How can a small protein engage a surface that mixes exposed nonpolar side chains with carboxylates, which are costly to take out of water? This site on the Pasteurellaceae chaperone TorD poses that problem for a 63-residue helical minibinder.

Target sequence: MIKALPEENAFLIQWLSNVLGHELSEEQFNQYQEGVFEPLFQALEEEGFGKYVIGMKDALANLKADKFGYLELAADFTETFLLDGESSALPYASAYLDEEATETNLKFMDGMLDRFQLQINKESKEPSDHLCVYLEILNKLIPVVSESEQQLFVEHYLLTWLVPFYEKVQKIPTKTQFYQNTVGLLIAILTA

Starting binder: MTAKEFLKRIFLRLISKLSDKISEKQRISLLEFVDNILDNFNEEDAEEVYQEFIREIRKVRRQ

The predicted pose of the binder on its target:
């Protein structure tokens, strides 16, 4: 259950989409190390998300003395999300849903992409069920639908596959637990 | 440790973590790609070299 004001929810979802959508650049990593995000982390701790935020901060602290810490964190991203369906937790709904649920979910997502005039990579035949596409759809919904309609989307089309996705992410051996805590934070925000 | 040595270590670790689902031919191709991409390596390009390797991993995964 999303508890914040619509603009605050949209900001949090966009931030998580950016963190989970690609590796942090060196510049972005340095911004975290310099404390640029500390006000956000403090606000999230005050809102009851301290378990996950502290885990993310511990991971960043563990990399602070590492000359190439940003590349270590990029490797954690790759190991967690990008290797293959056996070795990584691929961030696609179809990896965690049965055939019937996948078909229903993909049909829904195609409709939402059309509704909001969003495009996916035409050169790829991959379905429109990447995590970040769901988060973008959620952000498009936040200003225009009720909280109960937002919650129906989250529960029916997102959490149904996001929970098993998170369970798999937790099993991926990586140098830090940064991304495991980030996914946990996303689910905690979505269920709050 | 140099950025080149660091990247090679990371790339070899990532290749070793790919499941047995990739073929031996695909694995050898990735190892050759690592040697080639690091051959003219400039430390200022470390981030771009990392991303080029990730693009190659994703290409192999789709095959």
């Amino acid at each position: 259950m999303i508890k914040a004001l619509p603009e605050e929810n949209a900001f949090l979802i966009q931030w998580l989409s950016n963190v989970l959508g690609h590796e942090l650049s060196e510049e972005q990593f340095n911004q975290y190390q310099e404390g640029v995000f500390e006000p956000l982390f403090q606000a999230l701790e005050e809102e009851g998300f301290g378990k996950y935020v502290i885990g993310m901060k511990d991971a960043l602290a563990n990399l602070k003395a590492d000359k190439f810490g940003y590349l270590e964190l990029a490797a954690d991203f790759t190991e967690t999300f990008l290797l293959d369906g056996e070795s990584s937790a691929l961030p696609y709904a179809s990896a965690y849903l049965d055939e019937e649920a996948t078909e229903t979910n993909l049909k829904f997502m195609d409709g939402m992409l059309d509704r909001f005039q969003l495009q996916i990579n035409k050169e790829s035949k991959e379905p429109s069920d990447h995590l970040c596409v769901y988060l973008e759809i959620l952000n498009k919904l936040i200003p225009v639908v009720s909280e109960s309609e937002q919650q129906l989307f989250v529960e029916h089309y997102l959490l149904t596959w996001l929970v098993p996705f998170y369970e798999k992410v937790q099993k991926i051996p990586t140098k830090t637990q940064f991304y495991q805590n980030t996914v946990g934070l996303l689910i905690a925000i979505l269920t709050a | 440790m140099t950025a080149k040595e660091f990247l090679k270590r990371i790339f070899l670790r990532l290749i070793s973590k790919l499941s047995d689902k990739i073929s031996e031919k695909q694995r050898i191709s990735l190892l050759e790609f690592v040697d080639n991409i690091l051959d003219n390596f400039n430390e200022e390009d470390a981030e771009e070299v990392y991303q080029e390797f990730i693009r190659e991993i994703r290409k192999v995964r789709r095959q």

Binder helix 1 runs along the target from F68 past E72 and E79 to the loop around D84, while helix 3 meets target E23, Y70, A74 and T78. Edits always refer to the binder, and each design is built on and compared with the baseline, the best design so far. Every structure, gain, loss and tie here is computed rather than measured.

## Design 1

Problem: Describe how the R13K variant binds compared with the baseline.

Solution: It is predicted to bind far more weakly. Arginine forms salt bridges with target E72 and E79, whereas lysine lies against target L82 and L83, hydrogen bonding to the L82 backbone. Losing both acidic partners may explain the drop. The starting binder stays.

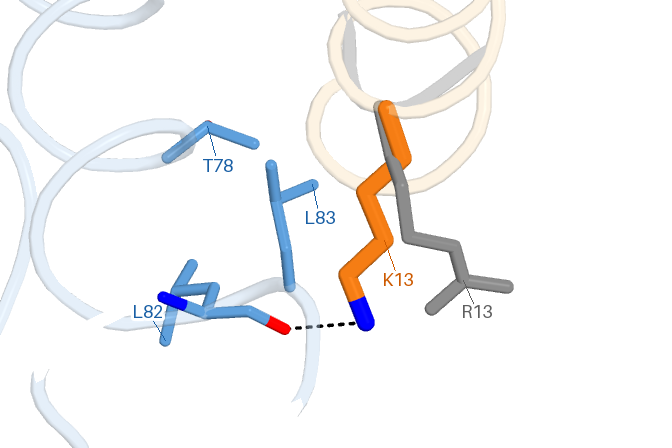
R13K near target T78, L82 and L83, with the old binder overlaid on the new pose (old side chain gray, new orange, target blue). Only one of the repeated predictions is pictured each time, with dashes for its possible hydrogen bonds; some don't hold up in repeat predictions, and the text doesn't count them.

## Design 2

Problem: Is A3L deleterious to binding?

Solution: No, it is predicted to be advantageous. Both side chains rest on target F68, but the larger leucine probably covers more of the nonpolar ring. A3L enters the baseline.

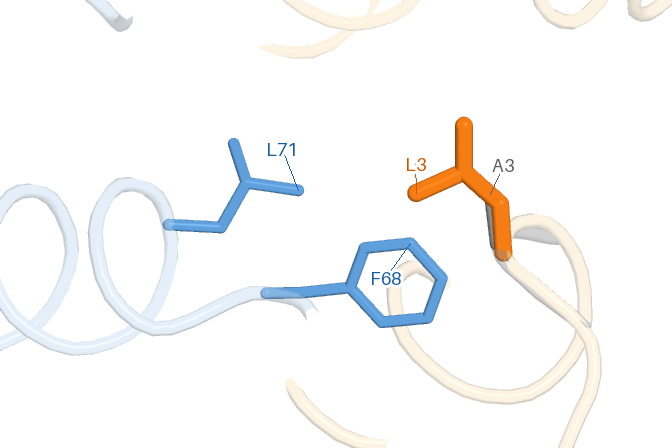
A3L beside target F68 and L71.

## Design 3

Problem: Report the expected outcome of F6K/R13K/Y50F.

Solution: Binding is likely comparable, and the baseline stays. K6 adds salt bridges to target D66 and E72, while K13 keeps only the one to E79. F50, lacking a hydroxyl, loses hydrogen bonds to target T78 and the A74 and A75 backbone. Gains and losses may cancel.

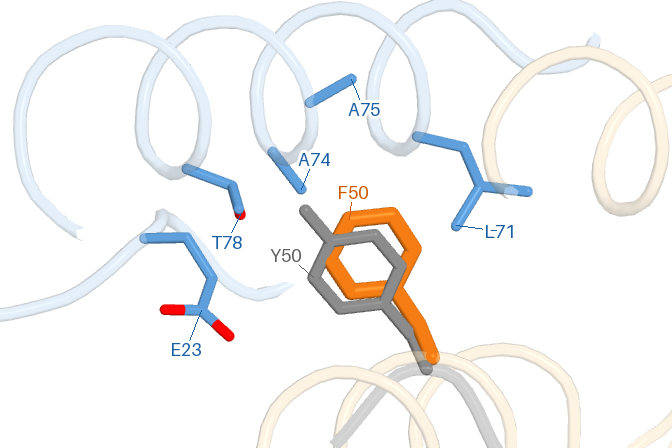
Y50F among target L71, A74, A75 and T78.

## Design 4

Problem: Gain, loss or no change from L3Q/K17R/R61F?

Solution: A large predicted loss. Q3 sets a polar amide against target F68, though it hydrogen bonds to Y70. R17 still pairs with target E79, and F61 touches L83 and D84. Binder S19 loses its hold on the target loop. No single edit can be blamed, and all are dropped.

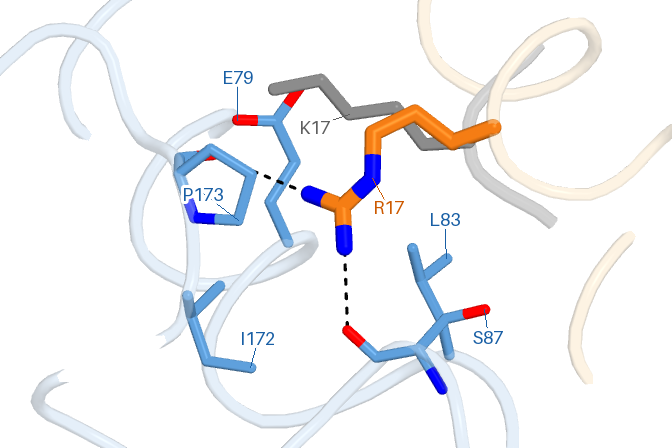
K17R near target E79, S87 and P173.

## Design 5

Problem: Is L3Y/L14A/R62Q an improvement or a regression?

Solution: A large computed regression, so it is discarded. Y3 reaches target L71 as well as F68, and position 62 stays peripheral. L14 lies against target T78 and E79, whereas alanine only grazes E79 and L83. The resulting gap is a plausible cause, though L14A is not tested alone.

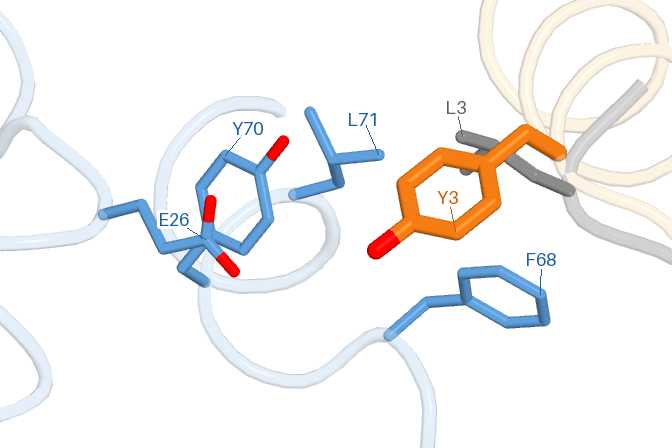
L3Y beside target F68, Y70 and L71.

## Design 6

Problem: Describe how F6K/F41V/R61L binds compared with the baseline.

Solution: It is predicted to bind more tightly. K6 gives up target L71 but keeps F68 and forms salt bridges with D66 and E72, suggesting that a hydrocarbon stem with a charged tip suits this mixed patch. Position 61 shifts from target D84 to nonpolar L83, and position 41 makes no lasting contact. All three edits are carried forward, their separate contributions unknown.

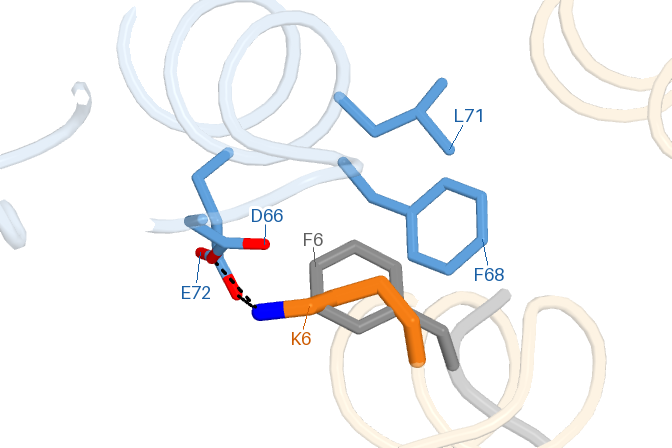
F6K among target D66, F68, L71 and E72.

## Design 7

Problem: Is Y50F/I54V/V60T deleterious to binding?

Solution: No, it is modelled as neutral and is not adopted. F50 loses the tyrosine's hydrogen bonds but sits against target A74 and A75, V54 still meets target T78, and position 60 stays off the interface. The ring at 50 may matter more than its hydroxyl.

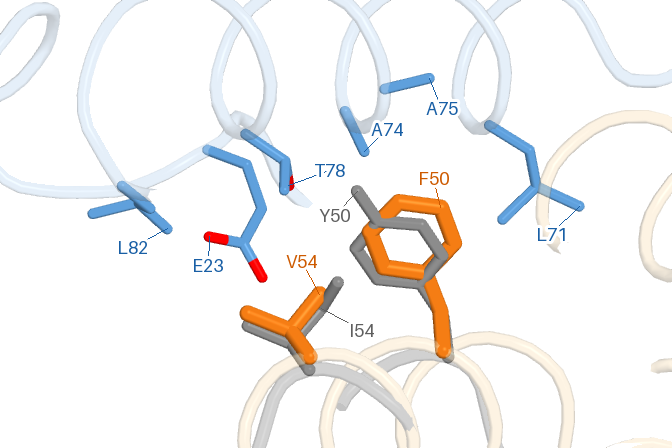
Y50F and I54V near target A74, A75, T78 and L82.

## Design 8

Problem: Report the expected outcome of E24D/E47M/Y50F.

Solution: Binding is likely comparable, leaving the baseline unchanged. M47 removes a negative charge near target E26 but also a hydrogen bond to its backbone, possibly an even trade. F50 again keeps nonpolar contact, and position 24 has no stable partner.

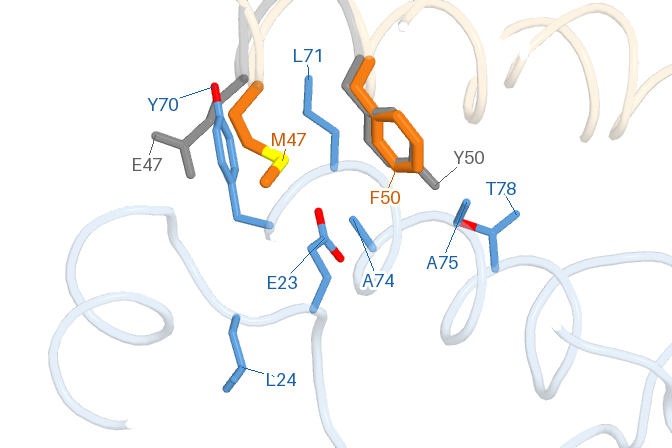
Y50F and E47M near target E23, Y70, L71 and A74.

## Design 9

Problem: Gain, loss or no change from E52Q/I54V/E56K?

Solution: No predicted change, and nothing is kept. The shorter V54 now only brushes target T78 and L82. Positions 52 and 56 make no consistent contact, which may be why a more positive charge there does little against this acidic site.

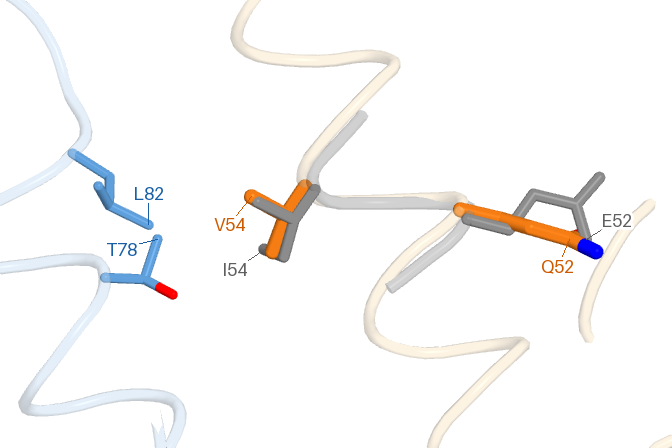
I54V and E52Q, with target T78 and L82.

## Design 10

Problem: Is D39E an improvement or a regression?

Solution: Neither; it is computed to perform on par. This helix 2 position keeps its charge and engages the target in neither form. D39 stays.

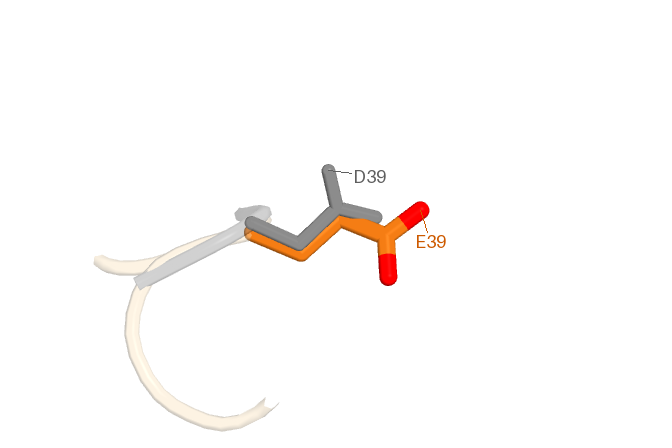
D39E, with no target residue near enough to show.

## Design 11

Problem: Describe how L14F/D20G/E47L binds compared with the baseline.

Solution: It is predicted to bind about as well, and the baseline holds. F14 keeps target T78 and E79 and adds A75, so a larger nonpolar group seems to fit. L47 loses the hydrogen bond to target E26 and only skims the surface. Position 20 remains without a partner.

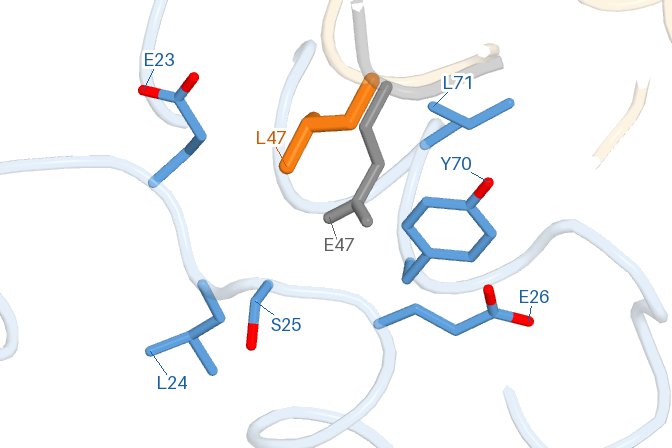
E47L near target S25, E26 and Y70.

## Design 12

Problem: Is K6P/E47Q/L61F deleterious to binding?

Solution: Yes, it is predicted to be strongly deleterious and is rejected. P6 loses the salt bridges to target D66 and E72, and proline, having no backbone NH, may also distort helix 1. Q47 keeps the hydrogen bond to target E26, and F61 touches L83 and D84. Proline is the likeliest cause, but it is not isolated.

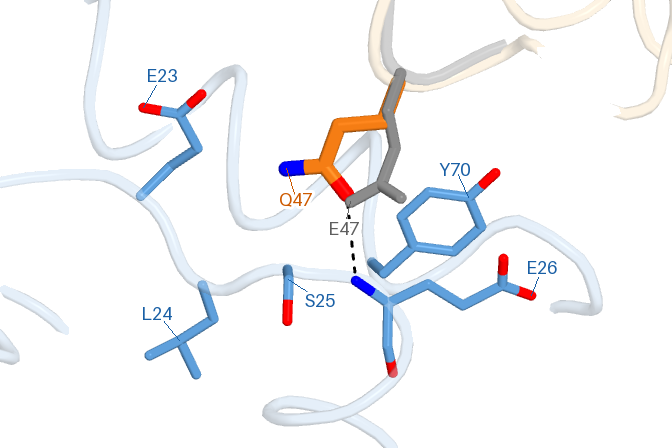
E47Q near target S25, E26 and Y70.

## Design 13

Problem: Report the expected outcome of E47M.

Solution: Binding is likely comparable, so E47 stays. Methionine retains target Y70 but lets go of S25 and E26. Tested alone, it supports the inference that glutamate's contacts roughly offset its repulsion from target E26, or that neither matters much.

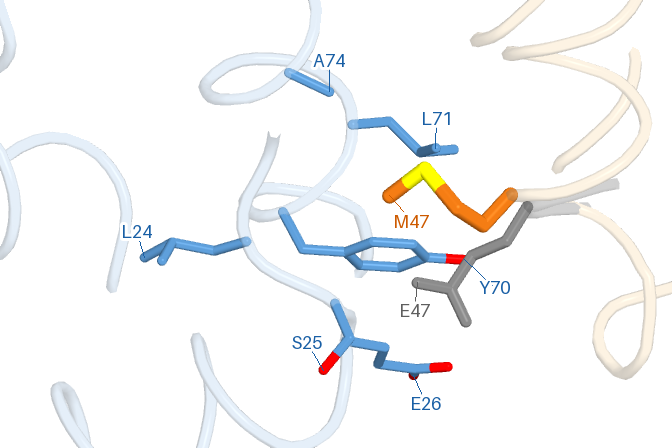
E47M beside target S25, E26 and Y70.

## Design 14

Problem: Gain, loss or no change from R13K on the current baseline?

Solution: No computed change, and R13 remains. Lysine loses target E72 but keeps the salt bridge to E79, unlike in Design 1. Binder K6 now also pairs with target E72, which may make arginine's broader reach dispensable.

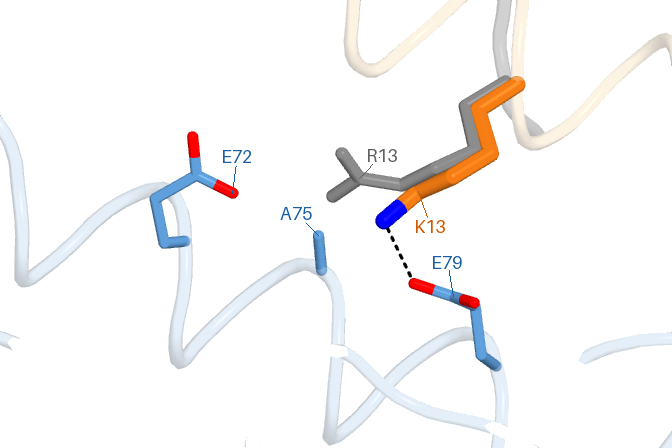
R13K near target E72, A75 and E79.

## Design 15

Problem: Is K17L an improvement or a regression?

Solution: Neither; predicted binding is on par, and K17 stays. Leucine still touches target E79 but gives up that salt bridge and the hydrogen bonds to target S87 and P173. The contacts do not explain why this costs so little.

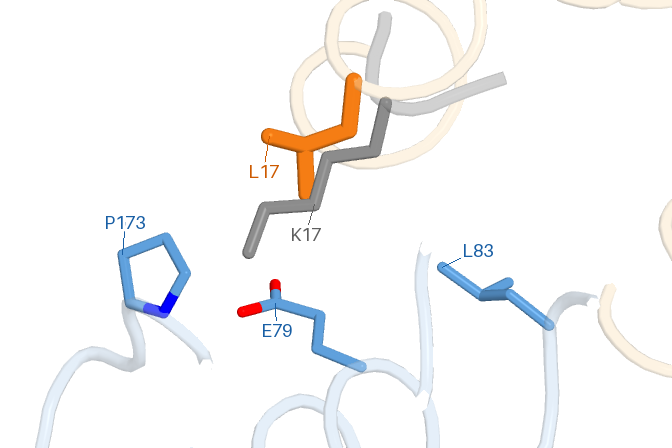
K17L near target E79, L83 and P173.

## Design 16

Problem: Describe how K6T/R13W/L61M binds compared with the baseline.

Solution: It is predicted to bind more weakly and is set aside. T6 and W13 forfeit salt bridges to target D66, E72 and E79, although W13 hydrogen bonds to E79 and binder R9 picks up E72. Position 61 moves from target L83 to D84. Poorer charge pairing is a reasonable inference, but the edits cannot be separated.

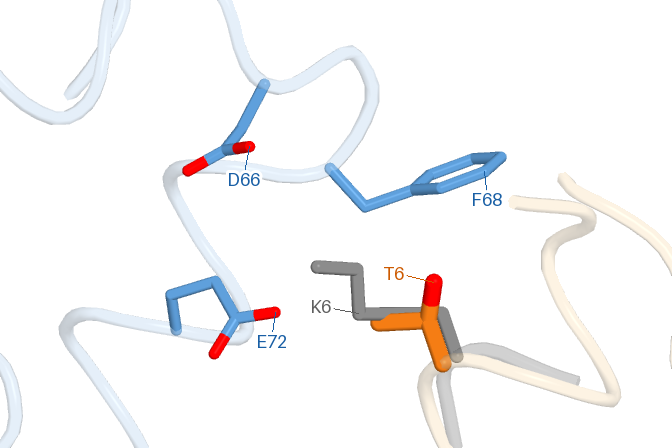
K6T beside target D66, F68 and E72.

## What the target wants

The best design is Design 6, which carries A3L/F6K/F41V/R61L and is predicted to bind far better than the start, with a confidently modelled interface.

Final binder: MTLKEKLKRIFLRLISKLSDKISEKQRISLLEFVDNILDNVNEEDAEEVYQEFIREIRKVLRQ

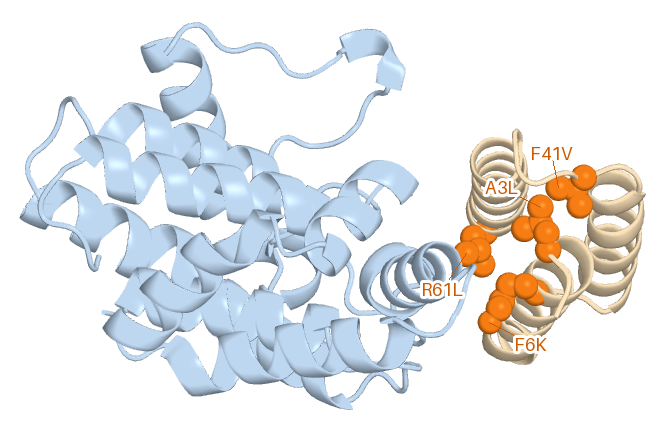
The final complex, with the target pale blue, the binder pale orange and the changed side chains as orange spheres.

The predictions favor a helix 1 that combines nonpolar and positive side chains. Leucine at 3 covers target F68, the only gain traced to a single edit. Binder L7 and I10 meet target L71, a leucine or phenylalanine at 14 covers target T78, and L18 meets target L83. Lysine at 6 and arginine at 13 pair with target D66, E72 and E79; lysine also serves at 13 in designs carrying K6.

On helix 3, the favored design places an aromatic ring at 50 against target A74, a branched nonpolar residue at 54 by target T78, and leucine at 61 on target L83. The hydroxyl at 50 and the charges at 17 and 47 appear optional.

The predictions argue against leaving the target's central acids short of partners. With less certainty, because these edits come in groups, they also discourage proline at 6, alanine at 14, glutamine or tyrosine at 3, tryptophan at 13 and phenylalanine at 61.